Edits to a nanobody modelled against a DUF4351 domain-containing protein

The target is a DUF4351 domain-containing protein from Chromatiaceae, possibly a single domain of it. Its site is a largely helical surface, with hydrophobic side chains flanked by charged ones. All structures and outcomes here are computed, and none is a laboratory measurement.

Target sequence: MIRLPAGLEADFRQELYAFEEQQHMPYVTTVEQAGIQKGLQQGEATILLRQLSTKFGAEAAEQYRTRIESAEPQQLEQWSERILSAETPETIFH

Starting nanobody: QVQLQESGGGLVQAGGSLRLSCAASGSDSSMNFMGWYRQAPGKQREFVAISFRGKDGVAGSVKGRFTISRDNAKNTVYLQMNSLEPEDTAVYYCNVDTFLEAYWGQGTQVTVSA

The predicted pose of the binder on its target:
């Protein structure tokens, strides 16, 4: 069973409903559910990279890009919480 | 699309307080990060405070003096600034990061006189 990361389920569901209405598809298949999970991970990674660049600069975002883009959603959520109080990028990724 | 309305800036004496607010409006309810950055004359923009899913962070230089809060029903983020110092003088910018895009306010001037 594929589960959405905590805290993003409502946002993701709303975008999915808008997409389904535009495409006249009232529900998603199991294959589409796997694609939605990957898209959610990619979205979380994109947001974290943007926040990292905004708070610490583009070089910091580039230094950690590969780790962020390949991380599991639970890891991305943890790092998104750590960045709130981080004074350096290194304290996010320990 | 999201629009940001900042308010609450102004002139205040050292030791005083101000409360900034930033109301987000539009059709997007996927607000993830909401926060504040500031830019003083001749300096680079710097982080002040941020809120994410009921958790907050503030820059070390303002910890204990500034508090961020968020009213999700109004899509509004607040910055309570206490014990203001002349070094806090800057343009303060609201930042909202959604699932799709980042948005910035136009800025509000905060001036702290000695």
């Amino acid at each position: 069973m594929i589960r959405l990361p905590a805290g993003l389920e409502a946002d993701f569901r709303q975008e999915l409903y808008a997409f389904e209405e535009q495409q006249h598809m009232p529900y998603v298949t199991t294959v589409e559910q796997a694609g939605i999970q990957k898209g959610l991970q990619q979205g979380e990674a994109t947001i974290l990279l943007r926040q990292l660049s905004t708070k610490f600069g583009a070089e910091a975002a580039e230094q950690y890009r590969t780790r962020i883009e390949s991380a599991e959603p639970q890891q991305l959520e943890q790092w998104s919480e750590r960045i709130l109080s981080a004074e350096t990028p290194e304290t996010i990724f320990h | 699309q999201v629009q940001l309305q900042e308010s609450g800036g102004g002139l205040v004496q050292a030791g005083g307080s101000l409360r900034l607010s930033c109301a987000a409006s539009g059709s997007d309810s996927s607000m993830n990060f909401m926060g504040w950055y500031r830019q003083a004359p001749g300096k680079q923009r710097e982080f002040v405070a941020i809120s994410f899913r009921g958790k907050d962070g503030v820059a070390g230089s303002v910890k204990g003096r500034f508090t961020i809060s968020r009213d999700n029903a109004k899509n509004t983020v607040y910055l309570q600034m206490n014990s203001l110092e002349p070094e806090d003088t800057a343009v303060y910018y609201c930042n909202v990061d959604t699932f799709l895009e980042a948005y910035w306010g136009q800025g509000t001037q905060v001036t702290v006189s000695a």

Numbering is sequential along each chain and follows no antibody scheme. The site spans target Gly43 to Lys55 and Glu77 to Glu87. Each mutant is made from, and compared with, the template, meaning the best design so far.

1. After Phe33Leu, the binder is predicted to hold the target far more loosely than the template does. In CDR1, Phe33 packs against target Ile47, Gln51, Ser80 and Leu84, whereas the mutant has no reliable pose. Leucine is also hydrophobic, but probably lacks the broad, flat surface needed to span this patch.

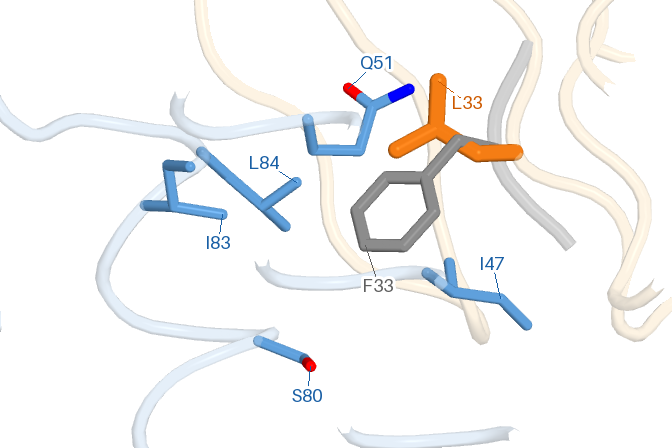
Phe33Leu laid onto the earlier pose near target Ile47, Gln51, Ser80 and Leu84, with the old side chain gray, the new one orange and target residues blue. Each close-up shows one of several predicted models, with close polar atoms joined by dashes; some don't hold up in repeat predictions, and the text doesn't count them.

2. Asp56Ser makes little difference to predicted binding. Either side chain at this CDR2 position only grazes target Leu84, so the negative charge seems to contribute little. The template is unchanged.

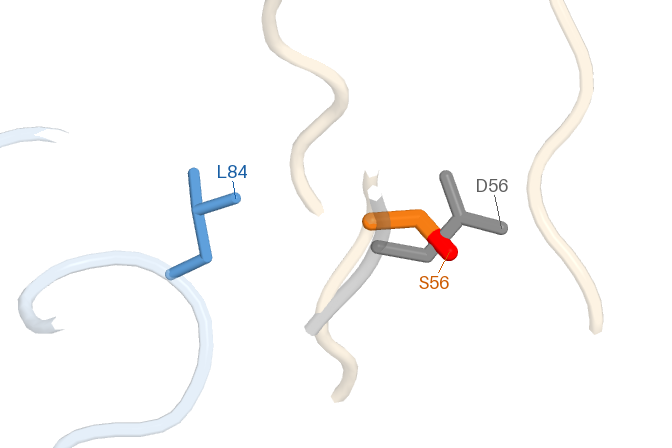
Asp56Ser beside target Leu84.

3. Ser30Asp with Thr98Asp yields a looser binder in the model. CDR1 position 30 has no lasting target contact either way. In CDR3, Thr98 brushes target Ile47 and Arg50, while Asp98 makes a backbone hydrogen bond to Arg50. Binder Gly60 gains another to target Glu87. These gains do not explain the decline, and both edits are dropped.

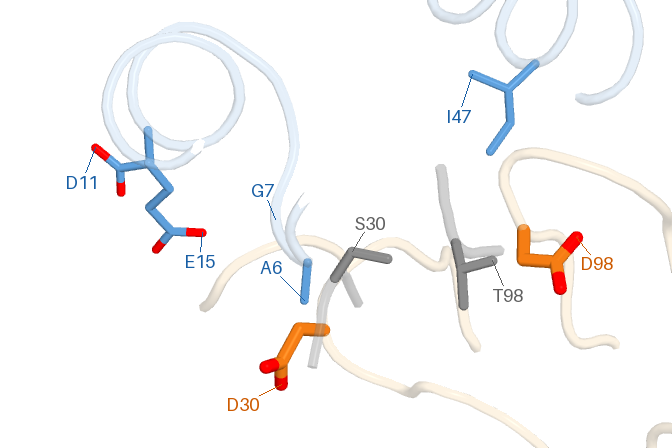
Thr98Asp and Ser30Asp, with target Asp11, Glu15 and Ile47.

4. When Arg53His and Gly57Glu are introduced into CDR2, predicted binding declines. The salt bridge from Arg53 to target Glu77 becomes a hydrogen bond from histidine. Glu57 packs against target Leu84 and Ser85, where glycine only skimmed Leu84. Losing the charge pair may outweigh the added packing, although the edits are not separated.

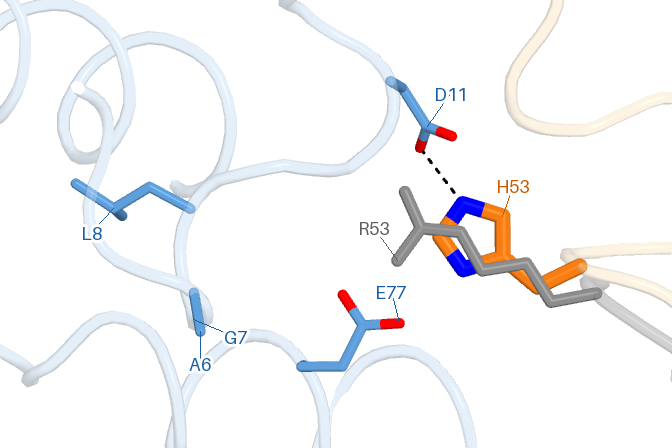
Arg53His, with target Asp11 and Glu77.

5. Here Ser29Asn with Gly57Val sharply lowers computed binding, and no dependable pose emerges. Ser29 in CDR1 has no persistent contact, and Gly57 lies at the edge of target Leu84. Branched valine may restrict a backbone that glycine leaves flexible, but either edit could be responsible.

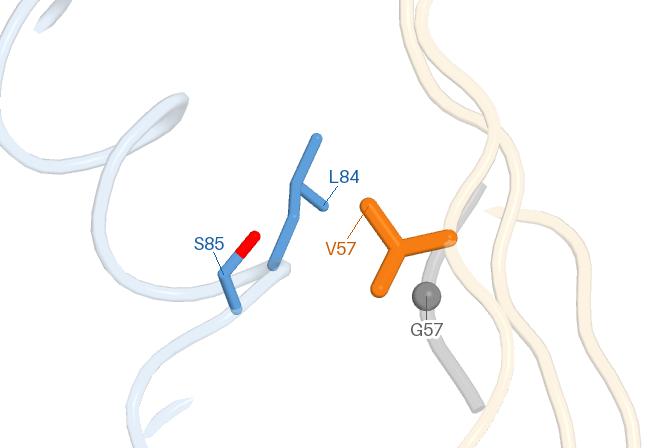
Gly57Val beside target Leu84 and Ser85.

6. Versus the template, the mutant carrying Asn32Asp and Phe52Pro is predicted to be much the weaker binder. Asn32 in CDR1 makes no regular contact, while Phe52 in CDR2 rests on target Ser80 and Leu84. The mutant cannot be placed with confidence. Proline removes the aromatic ring and constrains the backbone, a plausible cause, though Asp32 may contribute.

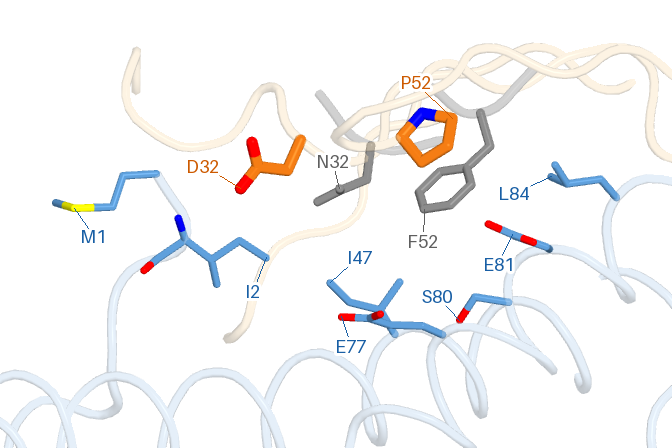
Phe52Pro and Asn32Asp, with target Ile47, Glu77, Ser80 and Leu84.

7. After Met31Gly and Phe52Arg, the binder is expected to hold the target more tightly than the template does. Neither residue at CDR1 position 31 engages the target steadily. Arg52 retains the packing of phenylalanine on target Ser80 and Leu84 and adds salt bridges to Glu44 and Glu77. Its long stem and charged tip appear to suit this mixed surface, although the gain belongs to the pair. Both edits enter the template.

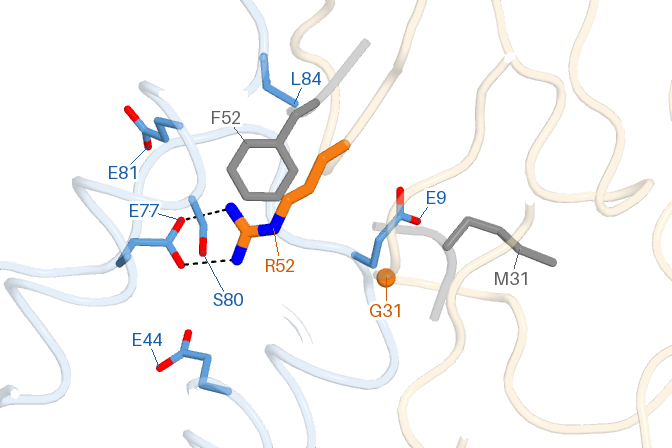
Phe52Arg and Met31Gly, with target Glu44, Glu77, Ser80 and Leu84.

8. Ser30Leu leaves the binder's predicted affinity about the same. Like serine, leucine finds no stable partner on the target, so its extra hydrophobic surface apparently goes unused. The edit is not kept.

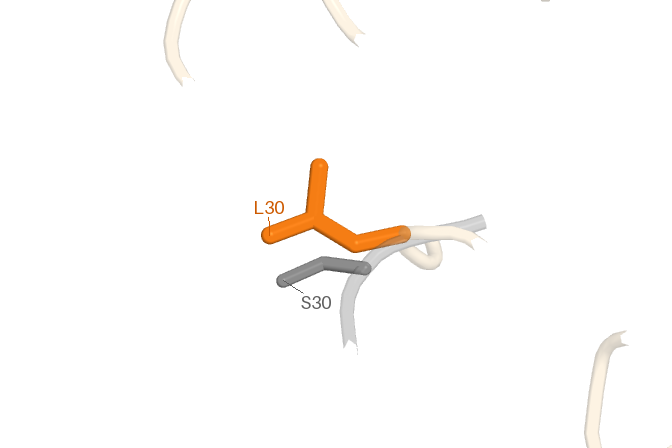
Ser30Leu, with the old binder laid onto the new pose and no target residue close enough to draw.

9. Arg52Gly, applied to the template, yields a far looser binder in the model. The salt bridges from position 52 to target Glu44 and Glu77 vanish, and its packing dwindles to a light touch on Leu84. The pose shifts, with binder Phe33 leaving target Ser80 and Ile83 and binder Asn95 losing its hydrogen bond to Gln51. Binder Arg53 picks up Glu44, evidently without compensating. Arg52 thus seems to help position its neighbours.

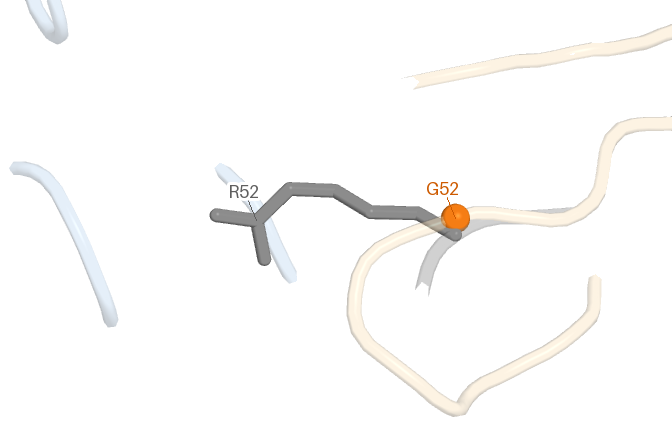
Arg52Gly, with the old binder laid onto the new pose and no target residue near enough to show.

10. When Asp28Ile is introduced, predicted binding improves. Neither side chain at this CDR1 position keeps contact with the target, but the pose shifts. Binder Phe33 gains packing on target Leu48, while binder Tyr37 hydrogen-bonds to target Gln51 and binder Ile50 packs against it. Binder Asn95 loses its hydrogen bond to Gln51, and binder Asp97 its salt bridge to target Arg50. The benefit is presumably indirect, through a closer fit around Gln51. Ile28 joins the template.

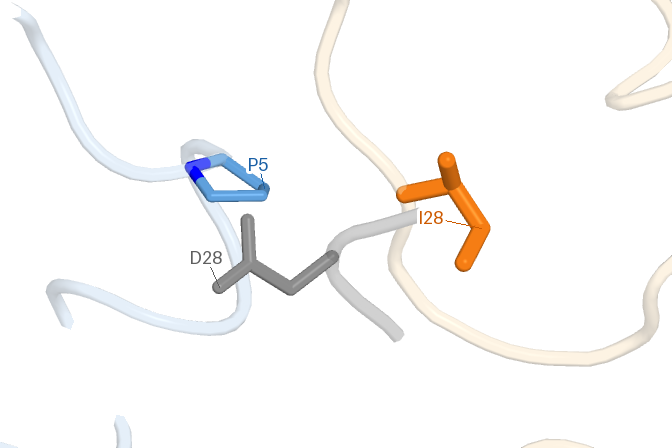
Asp28Ile near target Pro5, with the old binder laid onto the new pose.

11. Here Phe99Ser raises computed binding. In CDR3, both residues pack on target Gly43 and Ile47 and make a backbone hydrogen bond to Arg50, so the contacts do not explain the gain. A small side chain may simply sit more easily against the helix. Ser99 is carried forward.

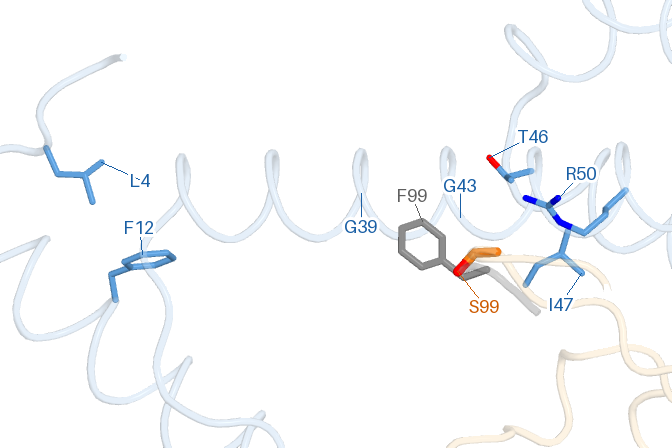
Phe99Ser, with target Gly43, Thr46, Ile47 and Arg50.

12. Versus the template, the mutant with Asp56Thr and Glu101Gly is predicted to bind about equally well. Position 56 still grazes target Leu84, and CDR3 position 101 still brushes target Arg50. Binder Leu100 loses its backbone hydrogen bond to Arg50 at no evident net cost. Both edited positions appear peripheral, and neither edit is retained.

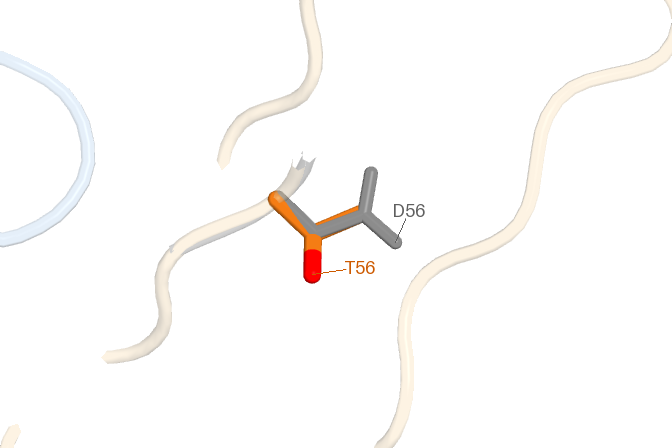
Asp56Thr, with no target residue close enough to draw.

13. After Arg52His, the modelled binder holds the target far more loosely than the template does. Arginine pairs with target Glu44 and Glu77 and packs on Ser80, whereas histidine only packs on Leu84. Being shorter and mostly uncharged at neutral pH, it probably cannot bridge the glutamates.

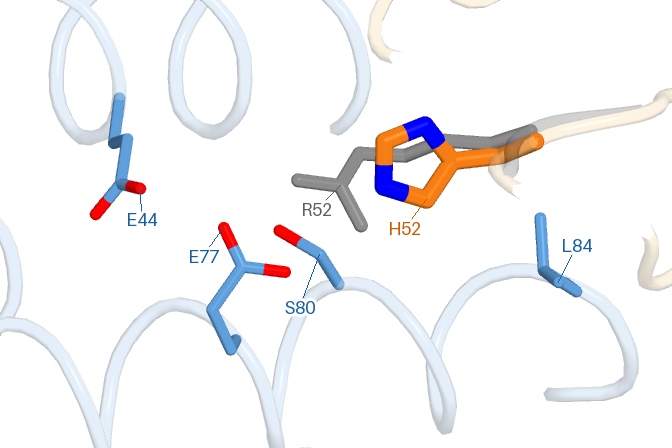
Arg52His, with target Glu44, Glu77, Ser80 and Leu84.

14. Glu101Gln makes the binder neither better nor worse in the predictions. Both side chains make only glancing contact with target Arg50, suggesting that the acid forms no useful charge pair. The template stays as it is.

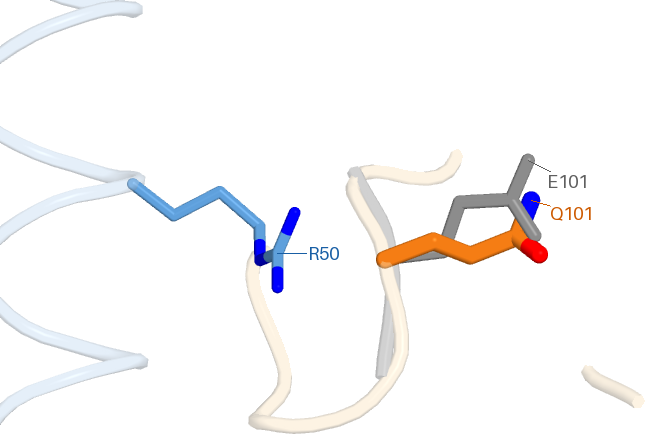
Glu101Gln beside target Arg50.

15. Phe33Leu with Arg52Leu yields a much looser predicted binder, with no trustworthy pose. In the template, Phe33 covers target Ile47, Leu48, Gln51, Ser80, Ile83 and Leu84, and Arg52 pairs with Glu44 and Glu77. Leucine supplies neither ring nor charge. Phe33Leu alone was already very damaging in mutant 1, so the share due to Arg52Leu is unknown.

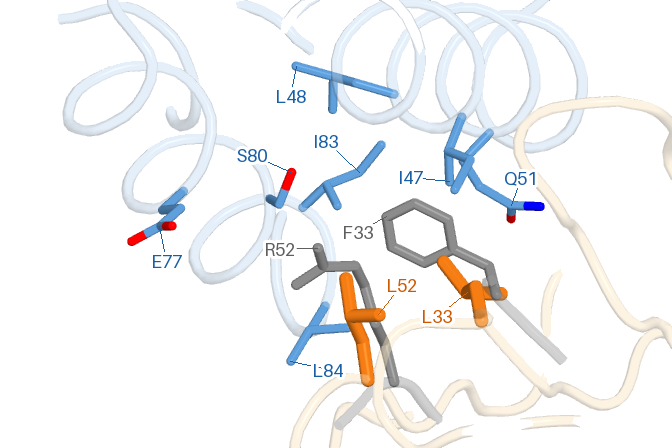
Phe33Leu and Arg52Leu, with target Ile47, Leu48, Gln51, Glu77, Ser80 and Leu84.

16. When Arg53Tyr is introduced, predicted binding declines. The salt bridge to target Glu77 gives way to a faint contact with Glu44. Binder Arg52 also loses Glu77 and Ser80, and binder Phe33 loses Leu48. Together with mutant 4, this suggests that positive charge at position 53 steadies the surrounding interface.

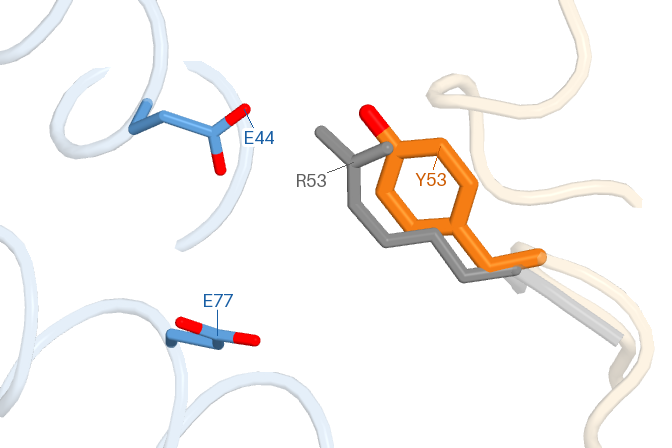
Arg53Tyr, with target Glu44 and Glu77.

The best design overall is mutant 11, carrying Asp28Ile, Met31Gly, Phe52Arg and Phe99Ser. It is predicted to bind far better than the starting nanobody, and its interface is modelled with confidence.

Final sequence: QVQLQESGGGLVQAGGSLRLSCAASGSISSGNFMGWYRQAPGKQREFVAISRRGKDGVAGSVKGRFTISRDNAKNTVYLQMNSLEPEDTAVYYCNVDTSLEAYWGQGTQVTVSA

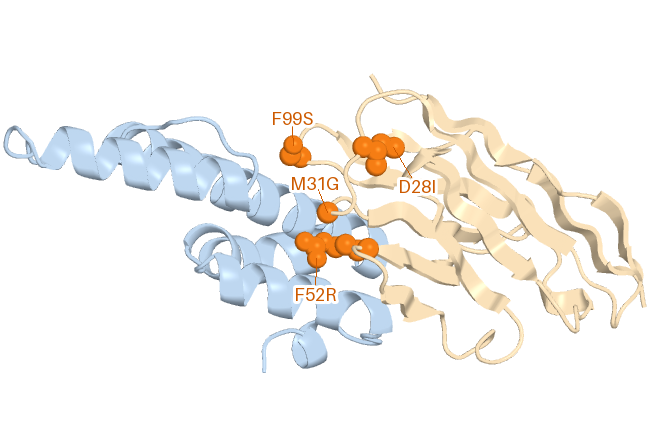
The final complex, with the target pale blue, the binder pale orange and side chains that differ from the start as orange spheres.

For this target, the predictions favor an aromatic ring at binder position 33, covering the patch around target Ile47, Leu48, Ile83 and Leu84. They favor arginine at binder 52, reaching target Glu44 and Glu77, and at 53, also pairing with Glu77. Small serine is preferred to phenylalanine at binder 99, and isoleucine to aspartate at 28, the latter apparently indirectly.

Other contacts in the final model are not tested by any edit. Framework Tyr37, Phe47 and Trp104 lie against target Gln51, Thr54 and Lys55, binder Lys55 pairs with target Glu81, and binder Asp97 meets target Arg50, Gln51 and Thr54.

Binder positions 56 and 101 tolerate the substitutions tried, and 30 tolerates leucine, all without predicted gain. The predictions argue against leucine at 33, glycine or histidine at 52 and tyrosine at 53. Proline or leucine at 52, histidine at 53, aspartate at 98 and replacements for Gly57 also warrant caution, though each appears only alongside another edit.